# Mutating a minibinder against a Nocardiaceae heme-binding protein

The surface this binder covered, on a heme-binding protein from Nocardiaceae, was a patchwork of helices and loops, with leucines, valines and prolines lying among polar and charged groups. The 64-residue minibinder laid two helices across it.

Target sequence: MTELTRAAAELTTLVALQLLQKAIDRADELGRPMAISIVDPGGNQKAFIRMDGAPLLAGEVAFRKAWSAVAWNMPTRDWVPFISKDEVLLEGVPRIDGLSVLPGGVPIEVGELMVGGIGVSGSHYSEDDEVAIHALGSVAGIDLPAPARPARAWSDIETP

Starting binder: MSEIKEELREFLESYLEQFKELAEDVDEEDRFYIKLMAAEALELAEKYDVEEAIEALEKFLKQI

Predicted structure:
Amino acid sequence: MTELTRAAAELTTLVALQLLQKAIDRADELGRPMAISIVDPGGNQKAFIRMDGAPLLAGEVAFRKAWSAVAWNMPTRDWVPFISKDEVLLEGVPRIDGLSVLPGGVPIEVGELMVGGIGVSGSHYSEDDEVAIHALGSVAGIDLPAPARPARAWSDIETP
Amino acid sequence: MSEIKEELREFLESYLEQFKELAEDVDEEDRFYIKLMAAEALELAEKYDVEEAIEALEKFLKQI
């Protein structure tokens, strides 16, 4: 017998507001004004804030990151392992409207369900990613993705 | 609006500086990722017609 439907869930308004506030608190601690976007599982904007002092483009990028996280159900920082050595992808990926591969987008997961996505932008993308993870970790019941394994390019450069 | 374009230019150039720092002494997979991020920044520069950022990102992509 073929199941014709599957269960789905969406984060609540109250959780979205809590995530925004926790992201703002962390960005303030870092001294970095940012934009934060929360989307539902379909990638539709659920909540958004652009902190005073955050660049206007940060808002668009935050949304792209949140959208991309739910579109692939993976953190934007993890995109590279799934993009093989196929140089054709360099032409195609940037042409996907609304896609971002920049770190800072993370799916919001509860149990085995993706209930939305968060995107953060406004500073160095490693700080953007940290703010997103901090916000998710501040809400009981949200599952965190596997710890960020920074790309070699941004964490493993050693001074001579 | 030159003030808005200046803000966009500064934001995009900040990305480019981050990409240049990351691009030093990297393997092929990290370089591919940096190319994708730079291509994304170039698309944003083109979308908002930020000419100085377009020129800088195109030069970077040719050199990497």

All structures and binding changes here were computed, and none was measured. Each round mutated the incumbent, the best design so far, and mutations were kept only if the variant displaced it.

## Round 1: Q18F and Y33H

Set against the starting design, this variant was predicted to bind far worse. Binder Q18 had hydrogen-bonded to the backbone of target Y125, and binder Y33 to that of V101. Phenylalanine cannot make such a bond and histidine has a shorter reach, but with no reliable pose, the cause stayed open.

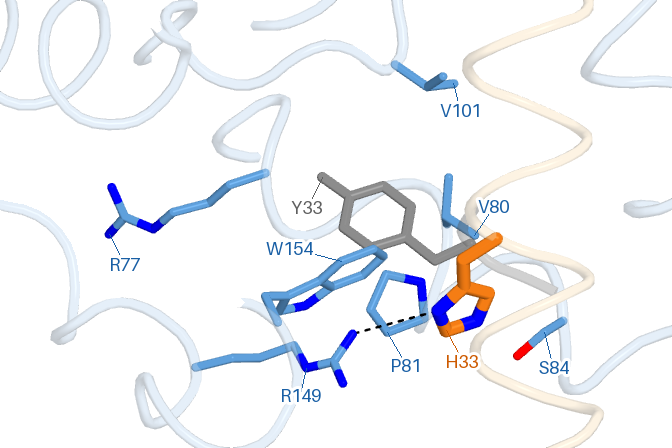
Y33H near target V80, V101 and W154, with the old side chain gray, the new one orange and target residues blue. Throughout, dashed lines are the polar contacts of just the one model drawn; the text goes by what most predictions agree on, which may be fewer bonds.

## Round 2: E7N and Y48H

Following these mutations, the complex showed greatly improved predicted binding, and the variant became the incumbent. On the first helix, E7 had rested against target P55, whereas N7 hydrogen-bonded to the L56 backbone. On the second, H48 preserved the tyrosine's contact with target L57 and hydrogen bond to E60. The new backbone bond is a plausible explanation, though neither mutation was tested alone.

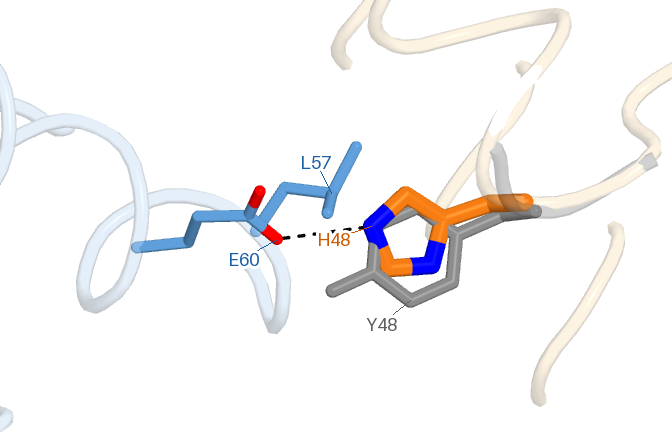
Y48H beside target L57 and E60.

## Round 3: Q18F and L36M

Predicted binding trailed far behind the incumbent's, and no dependable pose emerged. Binder Q18 again gave up its hydrogen bond. L36, on the second helix, had touched target L90 and V93; methionine is also hydrophobic, but its flexible chain may have fitted less firmly.

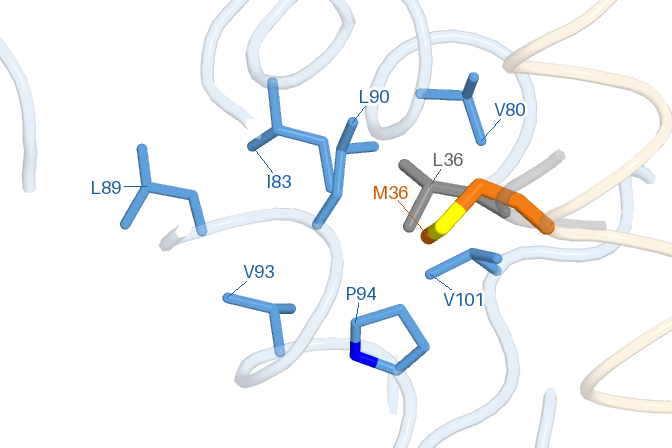
L36M among target L90, V93 and V101.

## Round 4: L22D and D30E

Compared with the incumbent, this variant was predicted to bind better, and it took over. Binder L22 had leaned on target Y125, while D22 hydrogen-bonded to it, suggesting that this spot suited a polar partner. E30 only grazed target W154, giving up the aspartate's contact with R152 and bond to the A153 backbone.

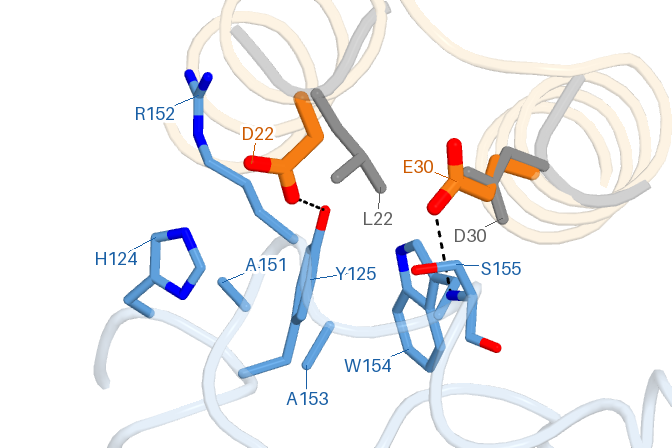
L22D and D30E near target Y125, R152 and W154.

## Round 5: E21P and L36M

With these mutations, computed binding was severely impaired and the pose was uncertain. Binder E21 had no lasting target contact, but proline tends to disrupt helices. L36M, beside target L90, V93 and V101, could also have contributed.

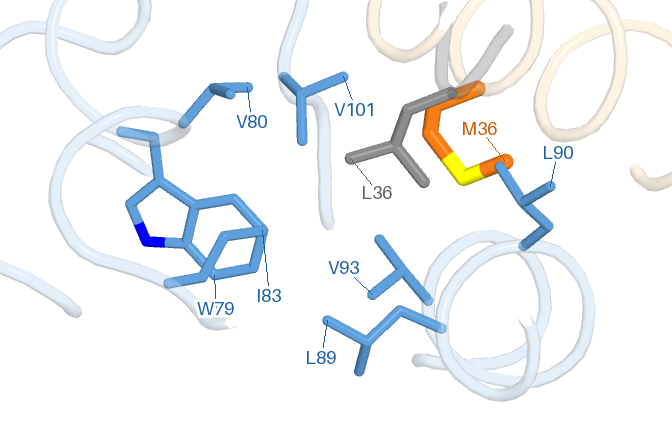
L36M laid onto the earlier design's pose, near target L90, V93 and V101.

## Round 6: L12Q and E40L

Modelled binding fell far short of the incumbent's, without a trustworthy pose. Binder L12 had nestled against target L57, while E40 hydrogen-bonded to S100 and the V101 backbone. The mutations probably mismatched both sites, offering a polar group to a leucine and a hydrocarbon to hydrogen-bond donors.

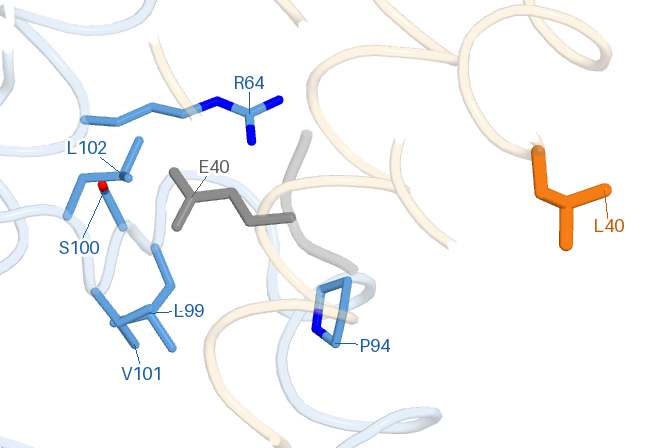
E40L laid onto the earlier design's pose, near target S100, V101 and L102.

## Round 7: Q18F and L36F

Against the incumbent, predicted binding was superior, and both mutations were kept. F36 retained the leucine's contacts with target L90, V93 and V101 and also reached W79, V80, I83, L89 and P94, apparently filling a hydrophobic pocket more completely. F18 lost the glutamine's hydrogen bond but lay along target S123, H124 and Y125. Q18F was therefore tolerable here, which cast suspicion on its earlier partners, although the background had changed too.

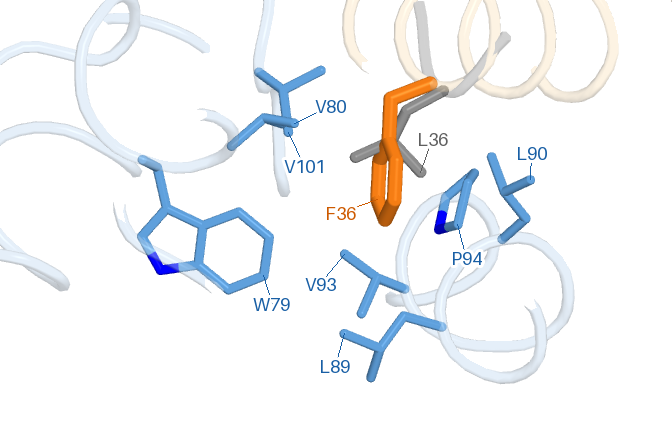
L36F among target W79, V80, L89, L90 and V93.

## Round 8: E29G and Y33H

After these mutations, predicted binding dropped steeply, leaving no credible pose. Binder E29 had formed a salt bridge with target K85, which glycine cannot do. Y33 had by now been hydrogen-bonding to the backbones of target T76, R77 and V101, perhaps beyond histidine's reach.

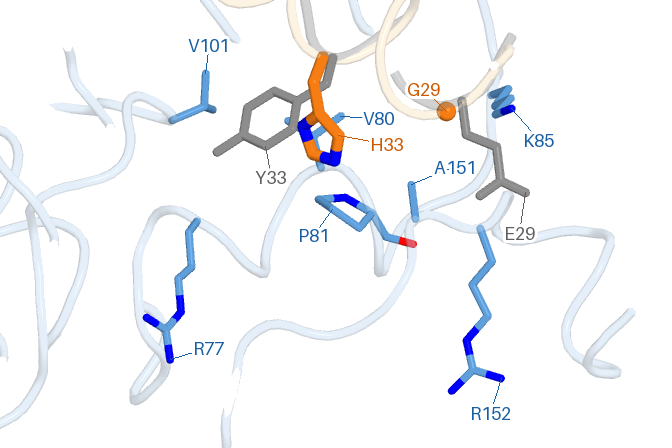
Y33H and E29G laid onto the earlier design's pose, near target R77, K85 and V101.

## Round 9: Y33L and E43Y

This variant's computed binding lagged far behind the incumbent's. Binder L33 touched only target V80, losing the tyrosine's backbone bonds and its packing against R77, P81, V101 and P103. Y43 lay against target R64, P94 and R95 but lacked the glutamate's salt bridge to R64. Both mutations gave up polar interactions, which likely mattered.

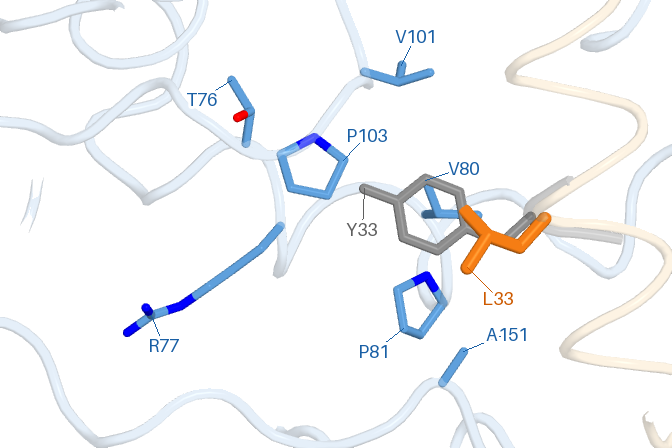
Y33L near target R77, V80, P81 and V101.

## Round 10: F11H and E43R

Set beside the incumbent, this variant was predicted to bind worse. Binder H11 still met target P55, L57 and A58 but lost G122, and brought a polar ring to a nonpolar patch. R43 traded the salt bridge with target R64 for a place beside R95, where like charges may have repelled.

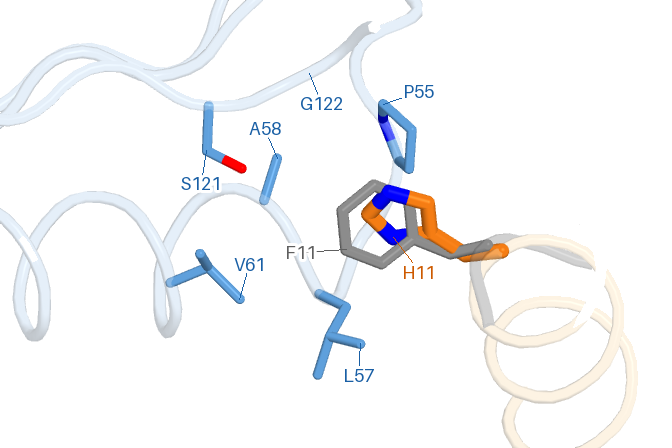
F11H beside target P55, L57, A58 and G122.

## Round 11: N7M and A39V

Following this pair, modelled binding weakened sharply, and the binder could not be placed reliably. Methionine could not reproduce N7's bond to the target L56 backbone. Valine, bulkier and less suited to helices than binder A39, may have crowded target P94.

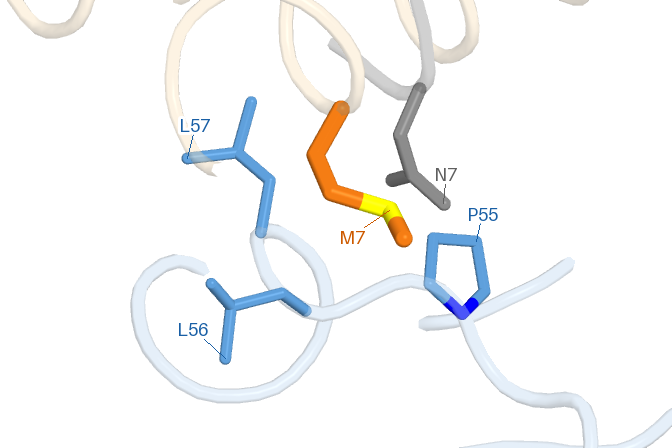
N7M beside target P55, L56 and L57.

## Round 12: N7D and Y33F

Predicted binding fell well below the incumbent's, a large loss with no convincing pose. Both mutations kept the shape but removed a hydrogen-bond donor: N7's amide, near the target L56 backbone, and Y33's hydroxyl, near T76, R77 and V101. Shape alone apparently did not suffice at one or both positions.

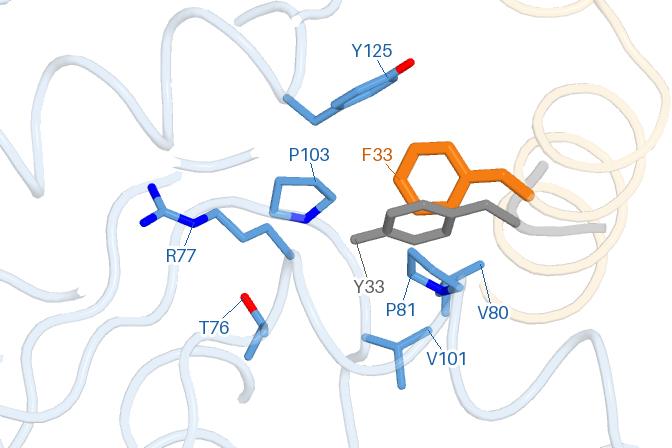
Y33F near target T76, R77 and V101.

## Round 13: N7Y and F32H

In comparison with the incumbent, predicted binding was far inferior and the pose unresolved. Tyrosine was probably too long to reproduce N7's bond to target L56. Histidine offered less hydrophobic surface than binder F32, which had lain against target V80, K85, D86 and L90.

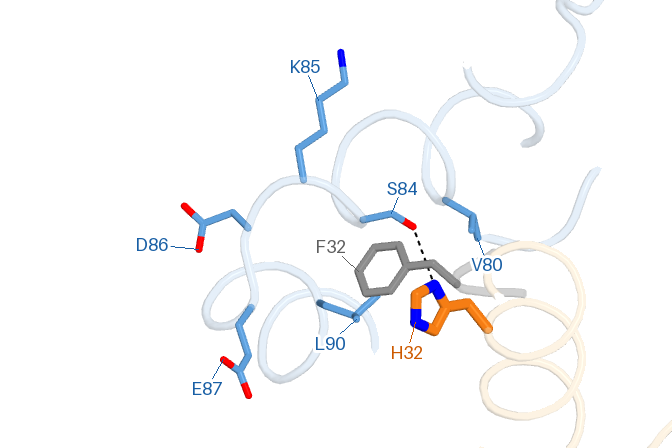
F32H near target V80, K85, D86 and L90.

## Round 14: F36V and L44R

These mutations greatly impaired computed binding and yielded no firm pose. Valine would presumably leave much of F36's pocket empty. Binder L44 had rested on target R64, so arginine there risked charge repulsion.

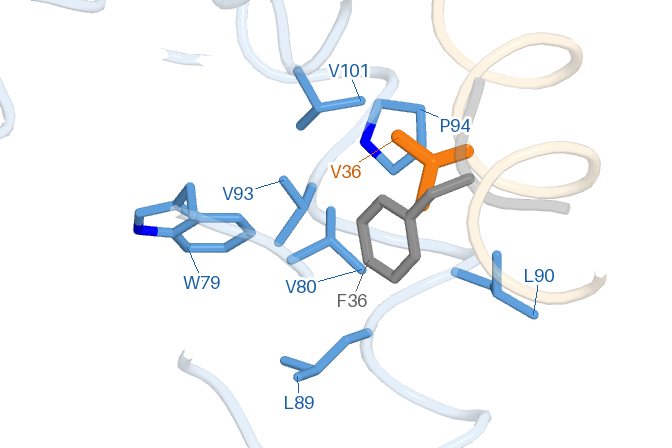
F36V laid onto the earlier design's pose, among target W79, L90 and V93.

## Round 15: F19Y and Y33R

Expected binding trailed the incumbent's by a wide margin, with the pose in doubt. F19Y added a hydroxyl to a binder ring that had touched target Y125. Y33R replaced the ring lying against target V80 and P81 with a flexible, positive chain, possibly a poor neighbor for R77.

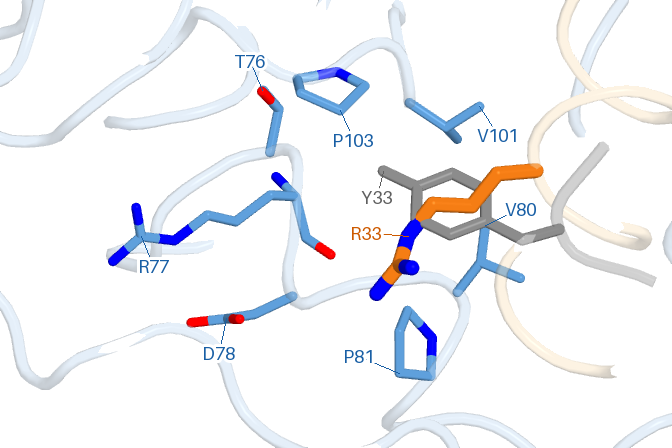
Y33R laid onto the earlier design's pose, near target R77, V80 and P81.

## Round 16: D22R and E29Q

Matched against the incumbent, this variant was predicted to bind far worse, and no pose was secure. Binder D22 had hydrogen-bonded to target H124 and Y125, a role arginine seems ill suited to copy. E29Q removed the charge that paired with target K85.

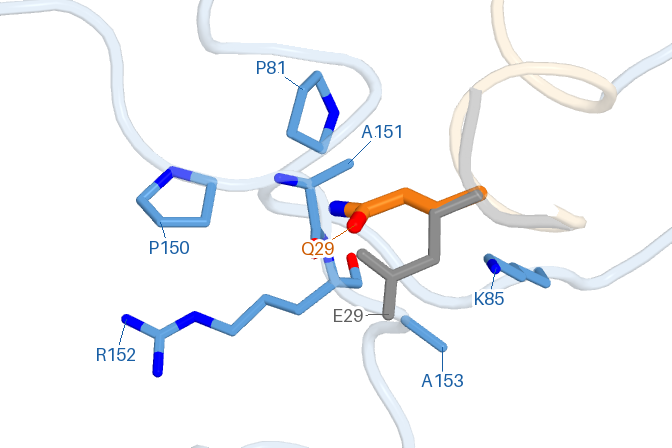
E29Q laid onto the earlier design's pose, near target K85 and A151.

## What this target wants from a binder

The best design came from round 7 and carried E7N, Q18F, L22D, D30E, L36F and Y48H. It had a confidently modelled interface and was predicted to bind far better than the start.

Final binder: MSEIKENLREFLESYLEFFKEDAEDVDEEERFYIKFMAAEALELAEKHDVEEAIEALEKFLKQI

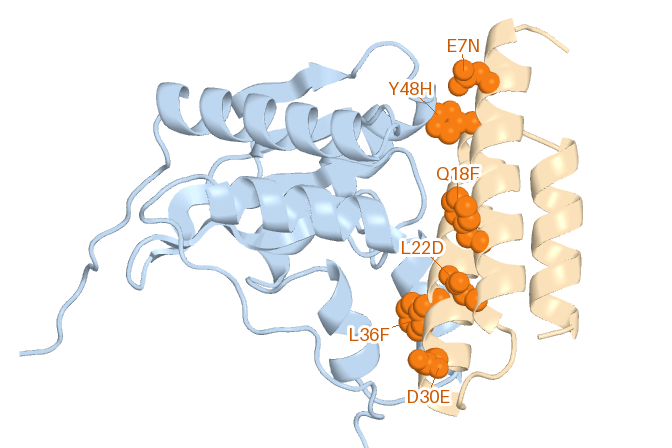
The final complex, with the target pale blue, the binder pale orange and side chains that differ from the start as orange spheres.

Because mutations came in pairs, individual preferences remain inferences. The predictions favor hydrophobic binder residues at two patches: F11 and L12 against target L57, and F32 and F36 around target V80 and L90, with a large aromatic at 36. F18 fitted alongside target Y125.

They also favor well-placed polar groups on the binder: asparagine at 7 for the target L56 backbone, aspartate at 22 for H124 and Y125, glutamate at 40 for S100 and V101, and histidine at 48 for E60. Tyrosine at 33 combined packing with backbone hydrogen bonds, and every variant replacing it fared far worse. Binder glutamates 29 and 43 complemented target K85 and R64.

The predictions argue against removing those hydrogen-bonding groups, making the hydrophobic anchors smaller or more polar, putting proline within a helix, and placing positive charge near target R64, R77 or R95.